Designing a nanobody against a DUF1828 protein

The starting design is a nanobody modelled across a helix and a strand of its target, a DUF1828 domain-containing protein from the Bacteroidota/Chlorobiota group. All structures and outcomes here are computed, and none has been tested experimentally.

Target: MKSKASWVELYRNKKGVIYQCENTHKFIVEFGGTTTFFTFQQFKDFGRVIAQINLNVMLERIERAFDVEIIYLPQNDQIYQLEVCEVYYLKDLLAGAKAFLELNSLLHELAISAFETENCSIA

Starting nanobody: QVQLVESGGGLVQPGGSLRLSCAASGSIFIINIMGWYRQAPGEQRESVASMASDGDADYADSVKGRFTISRDNAKNTVALQMNSLKPEDTAVYYCHALLYVRGSLTDYWGQGTQVTVSS

Computed backbone of the complex, before any changes:
């Protein structure tokens, strides 16, 4: 029996949600009716690659009657077939989760040194 | 078909330095992510450092400040400068490339090069 109680939500939008499992530390991406599991490094790499997809280039291709992007992940046994708007939301989902992780890391650091940062910001 | 060739491994004393190099052939595209993994005996393969084609670099916590990754996009090469080496860094180091072409996100791996840090 799997329990979602061990999955901490990182970010959600209209098309999907990303969790991190507290027990395994794996990332869970629910998007487009599919669920994909990533190691931390795979998740970072996936986000970096998806961020590089140029939506303006995709919009130009759509005018040529090709209106889906194929994103095949052999290592994760996953294939996405995404329209431009879905690629937009996938980019947003991955960027939002990354920002959430970075913010949590920053808040941990700031809990230790928040006093020093405020004193230096008078300028 | 992308092929990765590593070089630069060897035996070094603690505190020493090594430079690993890896060249990718078989791709006319700039590889999206190039980097290094390592595997010590009895352990799982772990990421050491990686760099995206835009220069964004990422390091394992255990090597930050000691290792520096660099790449040449035109040649599809990646290098790892390893300074202040410790016995814990002993492992087989594998070049890794991640390429997104024609909708496929594909991993490629080198054969590995041994790095041994011992007195």
């Amino acid at each position: 029996m799997k329990s979602k109680a061990s999955w901490v939500e990182l970010y959600r939008n209209k098309k999907g949600v990303i969790y991190q499992c507290e027990n395994t530390h794996k990332f869970i991406v629910e998007f487009g009716g599919t669920t994909t599991f990533f190691t931390f490094q795979q998740f970072k790499d996936f986000g970096r690659v998806i961020a590089q997809i140029n939506l303006n280039v995709m919009l130009e291709r759509i005018e040529r009657a090709f209106d889906v992007e194929i994103i095949y992940l052999p290592q994760n046994d996953q294939i996405y077939q995404l329209e431009v708007c879905e690629v937009y939301y996938l980019k947003d989902l991955l960027a939002g989760a990354k920002a959430f992780l970075e913010l949590n890391s920053l808040l941990h650091e700031l809990a230790i040194s928040a006093f020093e940062t405020e004193n230096c910001s008078i300028a | 078909q992308v092929q990765l060739v590593e070089s630069g491994g060897g035996l070094v004393q603690p505190g020493g330095s090594l430079r690993l190099s890896c060249a990718a052939s078989g791709s006319i595209f700039i590889i999206n992510i190039m980097g290094w993994y390592r595997q010590a005996p009895g352990e799982q393969r772990e990421s050491v450092a990686s760099m995206a084609s835009d220069g964004d670099a990422d390091y394992a916590d255990s090597v930050k400040g000691r290792f520096t990754i660099s790449r040449d996009n035109a040649k599809n090469t990646v290098a790892l400068q390893m300074n202040s080496l410790k016995p814990e860094d002993t492992a087989v180091y594998y070049c890794h490339a991640l390429l997104y072409v024609r909708g496929s996100l594909t991993d490629y791996w080198g054969q590995g090069t041994q790095v041994t840090v011992s007195s």

Numbering runs sequentially along each chain, without an antibody scheme. The nanobody's CDR1, CDR2 and framework meet the target helix at Q41, K44, D45, R48, V49 and Q52. CDR3 reaches the same helix and also pairs, backbone to backbone, with the target strand at Y72. Every substitution is in the nanobody, and each round starts from the best design so far, the reference.

Round 1. N32 hydrogen-bonds to target Q52, I33 rests against target D45, R48 and V49, and A52 grazes the helix. What does N32→S + I33→V + A52→V do? Prediction: the set is expected to hurt badly and is dropped. No reliable pose emerges, so no new contacts can be read.

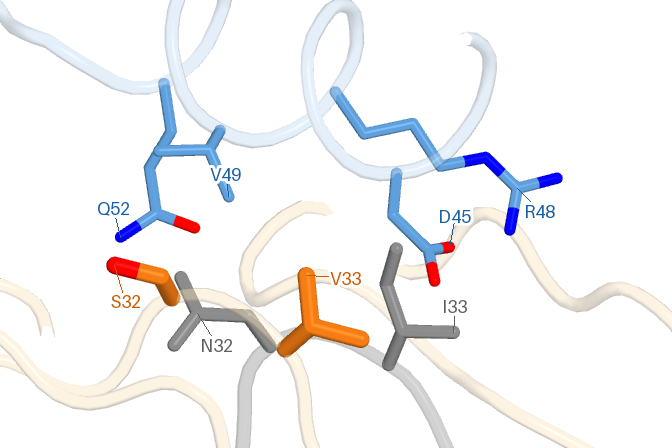
N32→S and I33→V near target D45, R48, V49 and Q52, with old side chains gray, new ones orange and target residues blue. In every panel, a dashed line is a polar contact in that particular model; some don't hold up in repeat predictions, and the text doesn't count them.

Round 2. S53 hydrogen-bonds to target Q52, D54 brushes it, and D58 forms a salt bridge with target K44. What about S53→G + D54→E + D58→H? Prediction: the modelled interaction gets far weaker, and the reference stays. Placement becomes uncertain, perhaps partly because histidine lacks the negative charge that paired with the lysine.

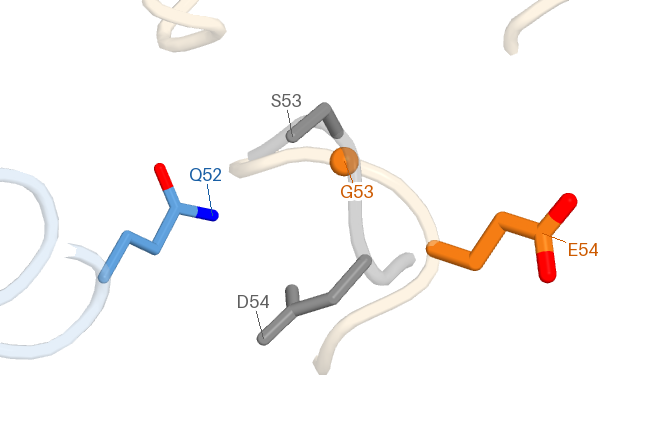
D54→E and S53→G beside target Q52, overlaid on the earlier pose.

Round 3. N32 meets target Q52, and L98 leans on target D45. Y100 covers target V49, I53 and I71 and hydrogen-bonds to target E69 and the I70 backbone. How does N32→K + L98→R + Y100→F fare? Prediction: it is expected to bind much worse. No dependable pose appears. Phenylalanine lacks tyrosine's hydroxyl, but the added positive charges could equally be responsible.

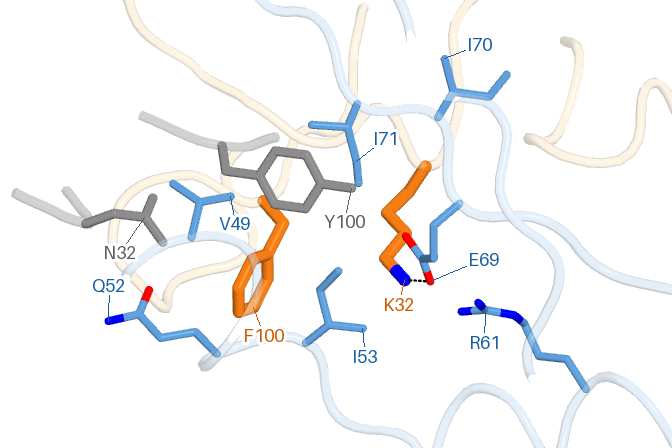
Y100→F and N32→K near target V49, Q52, E69 and I71.

Round 4. D56 pairs with target R48, Y100 spans helix and strand, and D107 lies against target Q75. What follows from D56→Q + Y100→M + D107→Y? Prediction: the combination is expected to be strongly deleterious. The nanobody has no clear placement, possibly in part because neutral glutamine cannot keep the salt bridge.

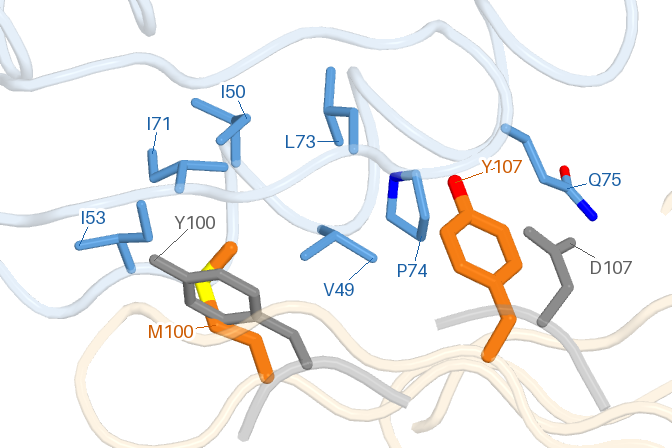
Y100→M and D107→Y near target V49, I71 and Q75.

Round 5. Given the tyrosine's packing and its hydrogen bonds to the target strand, what does Y100→V do alone? Prediction: it is expected to help, and this becomes the reference. Valine only grazes target V49. The hydrogen bonds to target Q41 also go, while D56 gains a salt bridge to target K98, and N32 and S50 add backbone hydrogen bonds. The local contacts do not explain the gain.

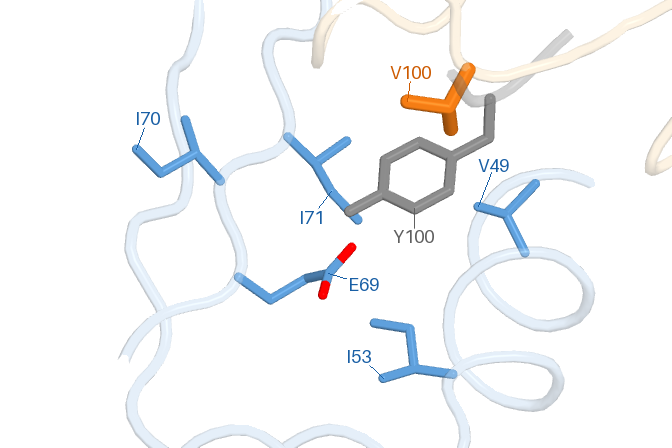
Y100→V among target V49, I53, E69, I70 and I71.

Round 6. A57 skims target R48, S104 lies on target Y72, and L105 contacts target V49 and L73. What comes of A57→T + S104→V + L105→F? Prediction: the design is expected to bind more tightly, and all three are kept. F105 retains the backbone pairing and additionally reaches target F46 and I71, while D54 replaces N32 in bonding to target Q52. Fuller hydrophobic packing is a plausible cause, though no substitution is isolated.

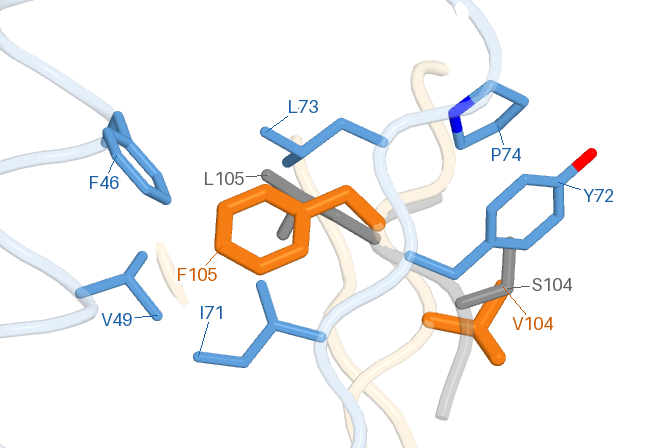
L105→F and S104→V against target F46, V49, I71, Y72 and L73.

Round 7. D54 now bonds to target Q52, D56 pairs with target R48, and D107 brushes target Q75. What about D54→H + D56→Y + D107→N? Prediction: modelled binding is far weaker, so the reference holds. No trustworthy pose remains. Removing acidic groups may suit this basic stretch of helix poorly.

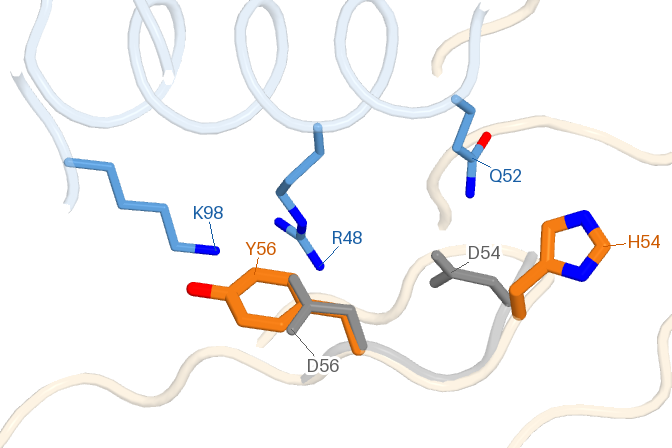
D56→Y and D54→H near target R48, Q52 and K98, overlaid on the earlier pose.

Round 8. I33 sits on target D45 and R48, R102 grazes target I70, and G103 bonds to the backbone of target Y72. How does I33→M + R102→S + G103→F turn out? Prediction: it is expected to hurt greatly. The pose is unresolved; perhaps the backbone pairing depends on glycine's flexibility and small size.

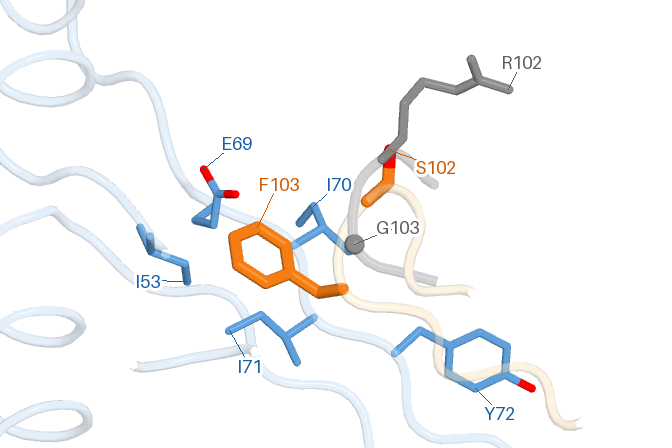
G103→F and R102→S near target I70, I71 and Y72, overlaid on the earlier pose.

Round 9. N32 and S53 lightly touch target V49 and Q52, respectively, and D58 pairs with target K44. What does N32→E + S53→I + D58→R bring? Prediction: much weaker binding is expected. Docking is uncertain, and an arginine facing the lysine plausibly turns attraction into repulsion.

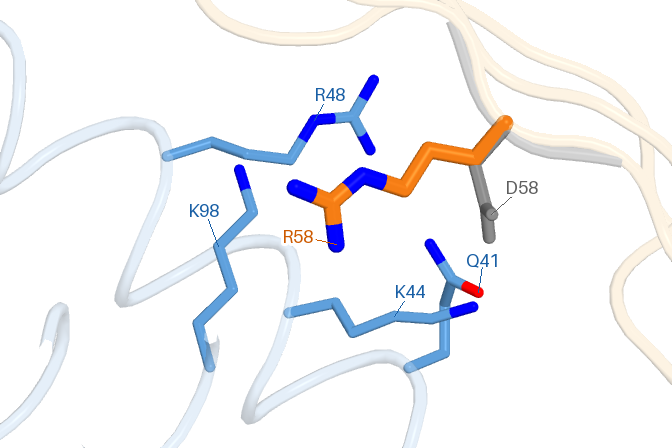
D58→R near target K44, R48 and K98, overlaid on the earlier pose.

Round 10. F105 nestles among target F46, V49, I71 and L73. What happens with F105→Y alone? Prediction: the substitution is expected to be strongly deleterious and is discarded. Tyrosine keeps those contacts and adds packing on target Y72, while D58 loses its packing against target K44. The likely cost is placing a polar hydroxyl in hydrophobic surroundings.

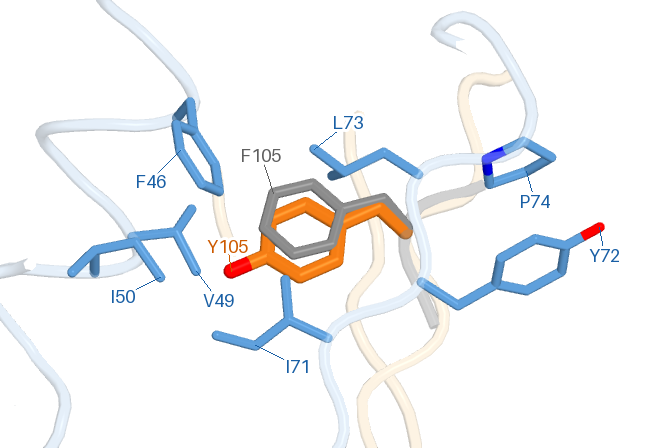
F105→Y among target F46, V49, I71, Y72 and L73.

Round 11. I33 contacts target D45 and R48, S50 hydrogen-bonds to that arginine, and V100 rests on target V49. What about I33→Y + S50→Y + V100→S? Prediction: the modelled interaction weakens sharply. No convincing pose is found, perhaps because the large rings crowd the helix.

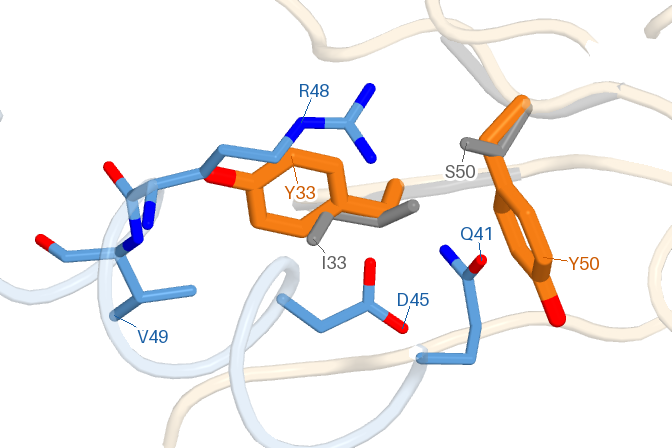
I33→Y and S50→Y near target D45, R48 and V49, overlaid on the earlier pose.

Round 12. M51 and S53 skim target R48 and Q52, respectively, and L98 lies against target D45. Where does M51→R + S53→R + L98→I lead? Prediction: it is expected to bind worse and is not kept. R53 takes over the hydrogen bond to target Q52 from D54, and I98 retains leucine's contact. These modest shifts leave the decline unexplained.

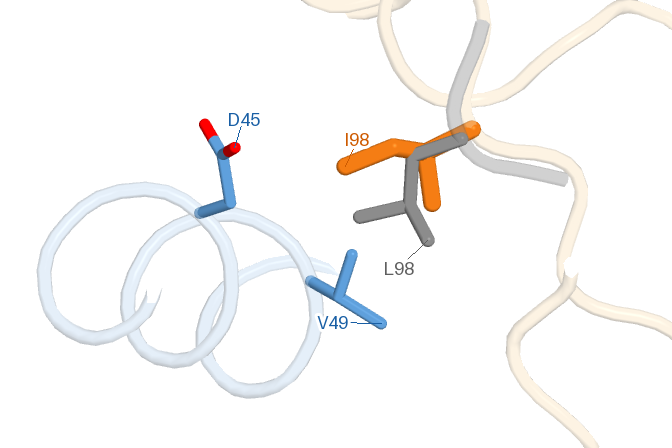
L98→I beside target D45 and V49.

Round 13. S50 bonds to target R48, while R102 and D107 graze target I70 and Q75, respectively. How does S50→Y + R102→L + D107→Y fare? Prediction: it is expected to hurt severely. Y107 gains a hydrogen bond to target D45, but Y50 finds no lasting partner, S47 leaves target Q41, and D56 loses its backbone bond to target R48. Bulk at nanobody position 50 may disturb this region.

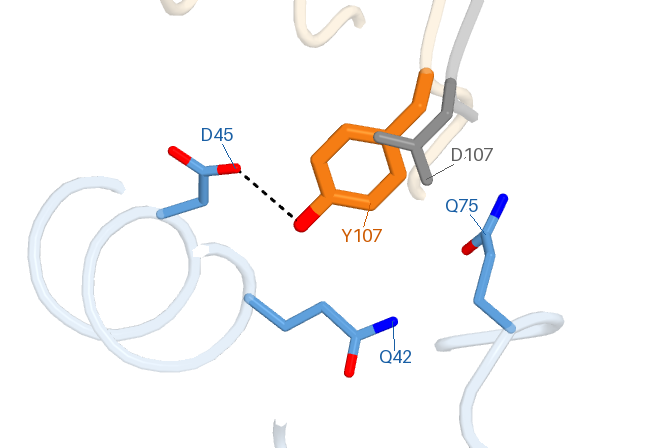
D107→Y near target Q42, D45 and Q75.

Round 14. D54 bonds to target Q52, D56 pairs with target R48, and T57 brushes that arginine. What does D54→S + D56→E + T57→I do? Prediction: the modelled interaction gets weaker. S54 loses the hydrogen bond. E56 still touches target R48 and pairs with target K98, but its salt bridge and backbone bond to the arginine go, suggesting that length matters alongside charge.

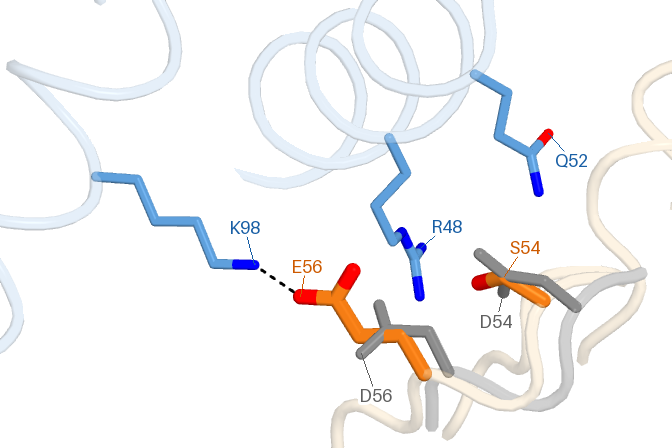
D56→E and D54→S near target R48, Q52 and K98.

Round 15. D58 pairs with target K44, V104 lies on target Y72, and F105 occupies the hydrophobic patch. What follows from D58→L + V104→S + F105→M? Prediction: it is expected to bind far more weakly. Methionine reaches the same residues as phenylalanine, and leucine touches target K44 and R48 without a salt bridge. Losing either the charge or the rigid ring could be responsible.

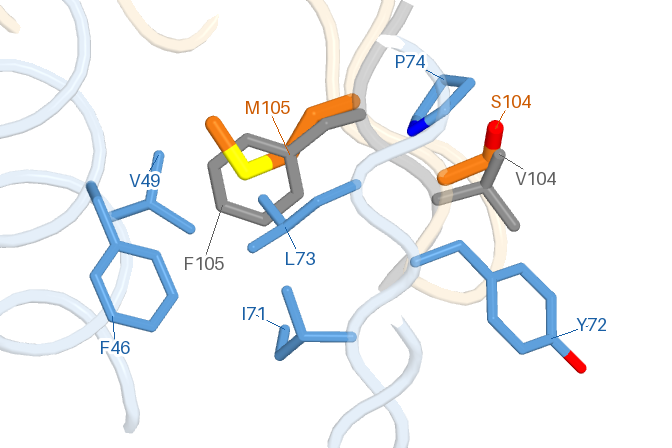
F105→M and V104→S against target F46, V49, I71, Y72 and L73.

Round 16. S50 bonds to target R48, and G103 and V104 both engage target Y72. What about S50→R + G103→T + V104→D? Prediction: the set is expected to be highly deleterious. There is no reliable pose. Repulsion between arginines and disturbed strand pairing are both possible causes.

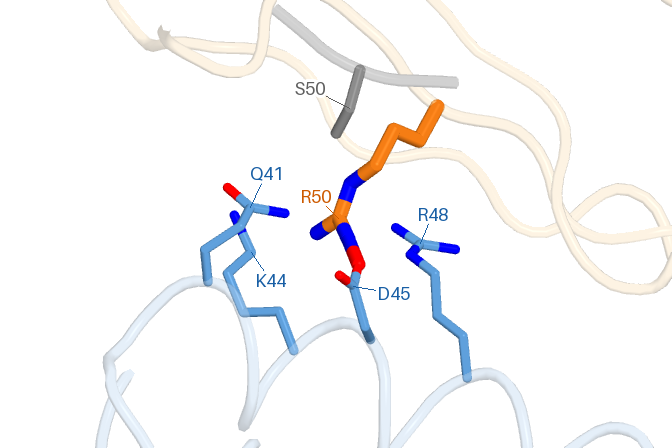
S50→R near target Q41, K44, D45 and R48.

Round 17. I31 has no persistent target contact, S53 grazes target Q52, and V100 rests on target V49. What comes of I31→P + S53→N + V100→Y? Prediction: the set is expected to be beneficial and becomes the reference. N53 hydrogen-bonds to target Q52, Y100 regains target E69, I70 and I71, and P31 still has no steady contact. Since valine was favored in round 5, the gain may come from the other substitutions or from tyrosine's changed surroundings.

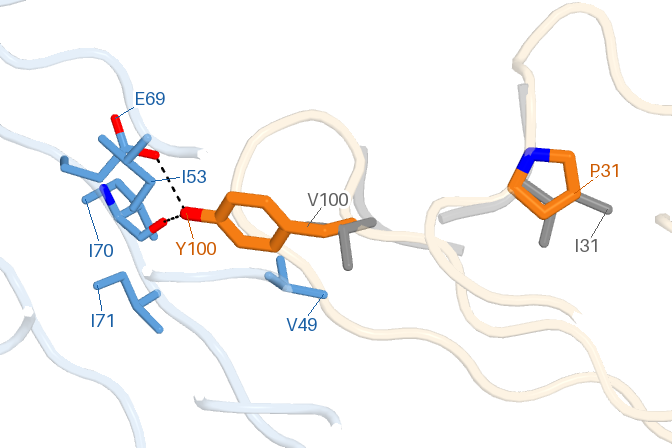
V100→Y and I31→P, with target V49, E69, I70 and I71.

Round 18. S50 bonds to target R48, G103 pairs with target Y72, and F105 fills the hydrophobic patch. How does S50→L + G103→L + F105→W turn out? Prediction: it is expected to bind much worse, and the reference stands. Placement is unclear; all three side chains grow, so crowding is plausible.

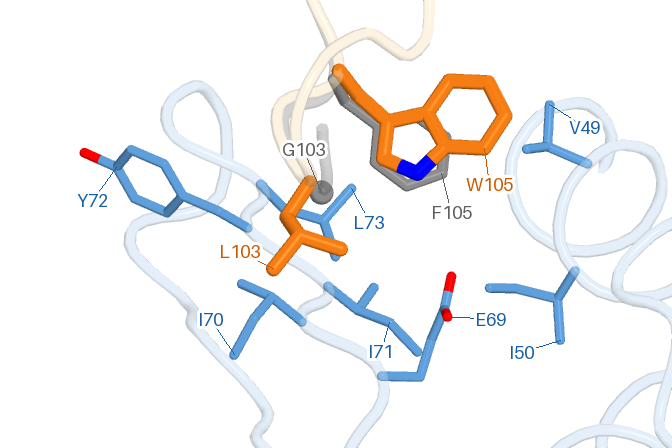
F105→W and G103→L near target V49, I71, Y72 and L73, overlaid on the earlier pose.

The best design comes from round 17 and is predicted to bind far better than the start, with a confidently modelled interface. It carries I31→P + S53→N + A57→T + S104→V + L105→F, with Y100 restored.

Final nanobody: QVQLVESGGGLVQPGGSLRLSCAASGSIFIPNIMGWYRQAPGEQRESVASMANDGDTDYADSVKGRFTISRDNAKNTVALQMNSLKPEDTAVYYCHALLYVRGVFTDYWGQGTQVTVSS

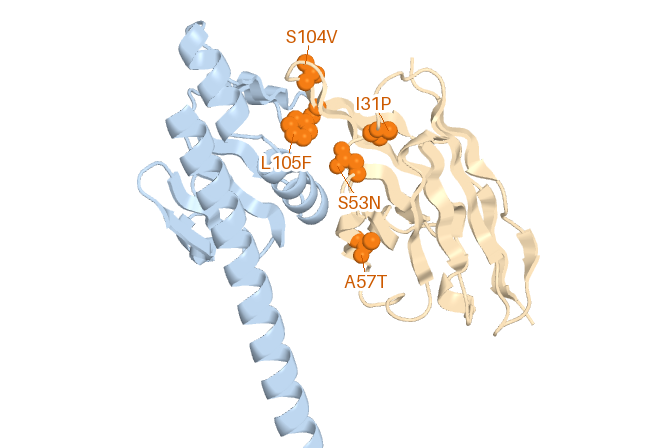
The final complex, with the target pale blue, the nanobody pale orange and side chains that differ from the start as orange spheres.

What does this target want? Along the strand, the predictions favor nanobody G103 and F105 pairing with the backbone of target Y72, with V104 against its ring. Phenylalanine suits the patch of target F46, V49, I71 and L73, where even an added hydroxyl is strongly disfavored. Nanobody position 100 accepts valine or tyrosine.

Along the helix, the predictions favor short acids, D56 and D58, opposite target R48 and K44, a small S50 beside target R48, and polar N53 and D54 facing target Q52. Nanobody I33 and L98 supply aliphatic packing, and framework Y37 and S47 meet target Q41. They argue against removing those acids or adding bulk at nanobody positions 33, 50 and 103, though each of these warnings rests on substitutions made in combination.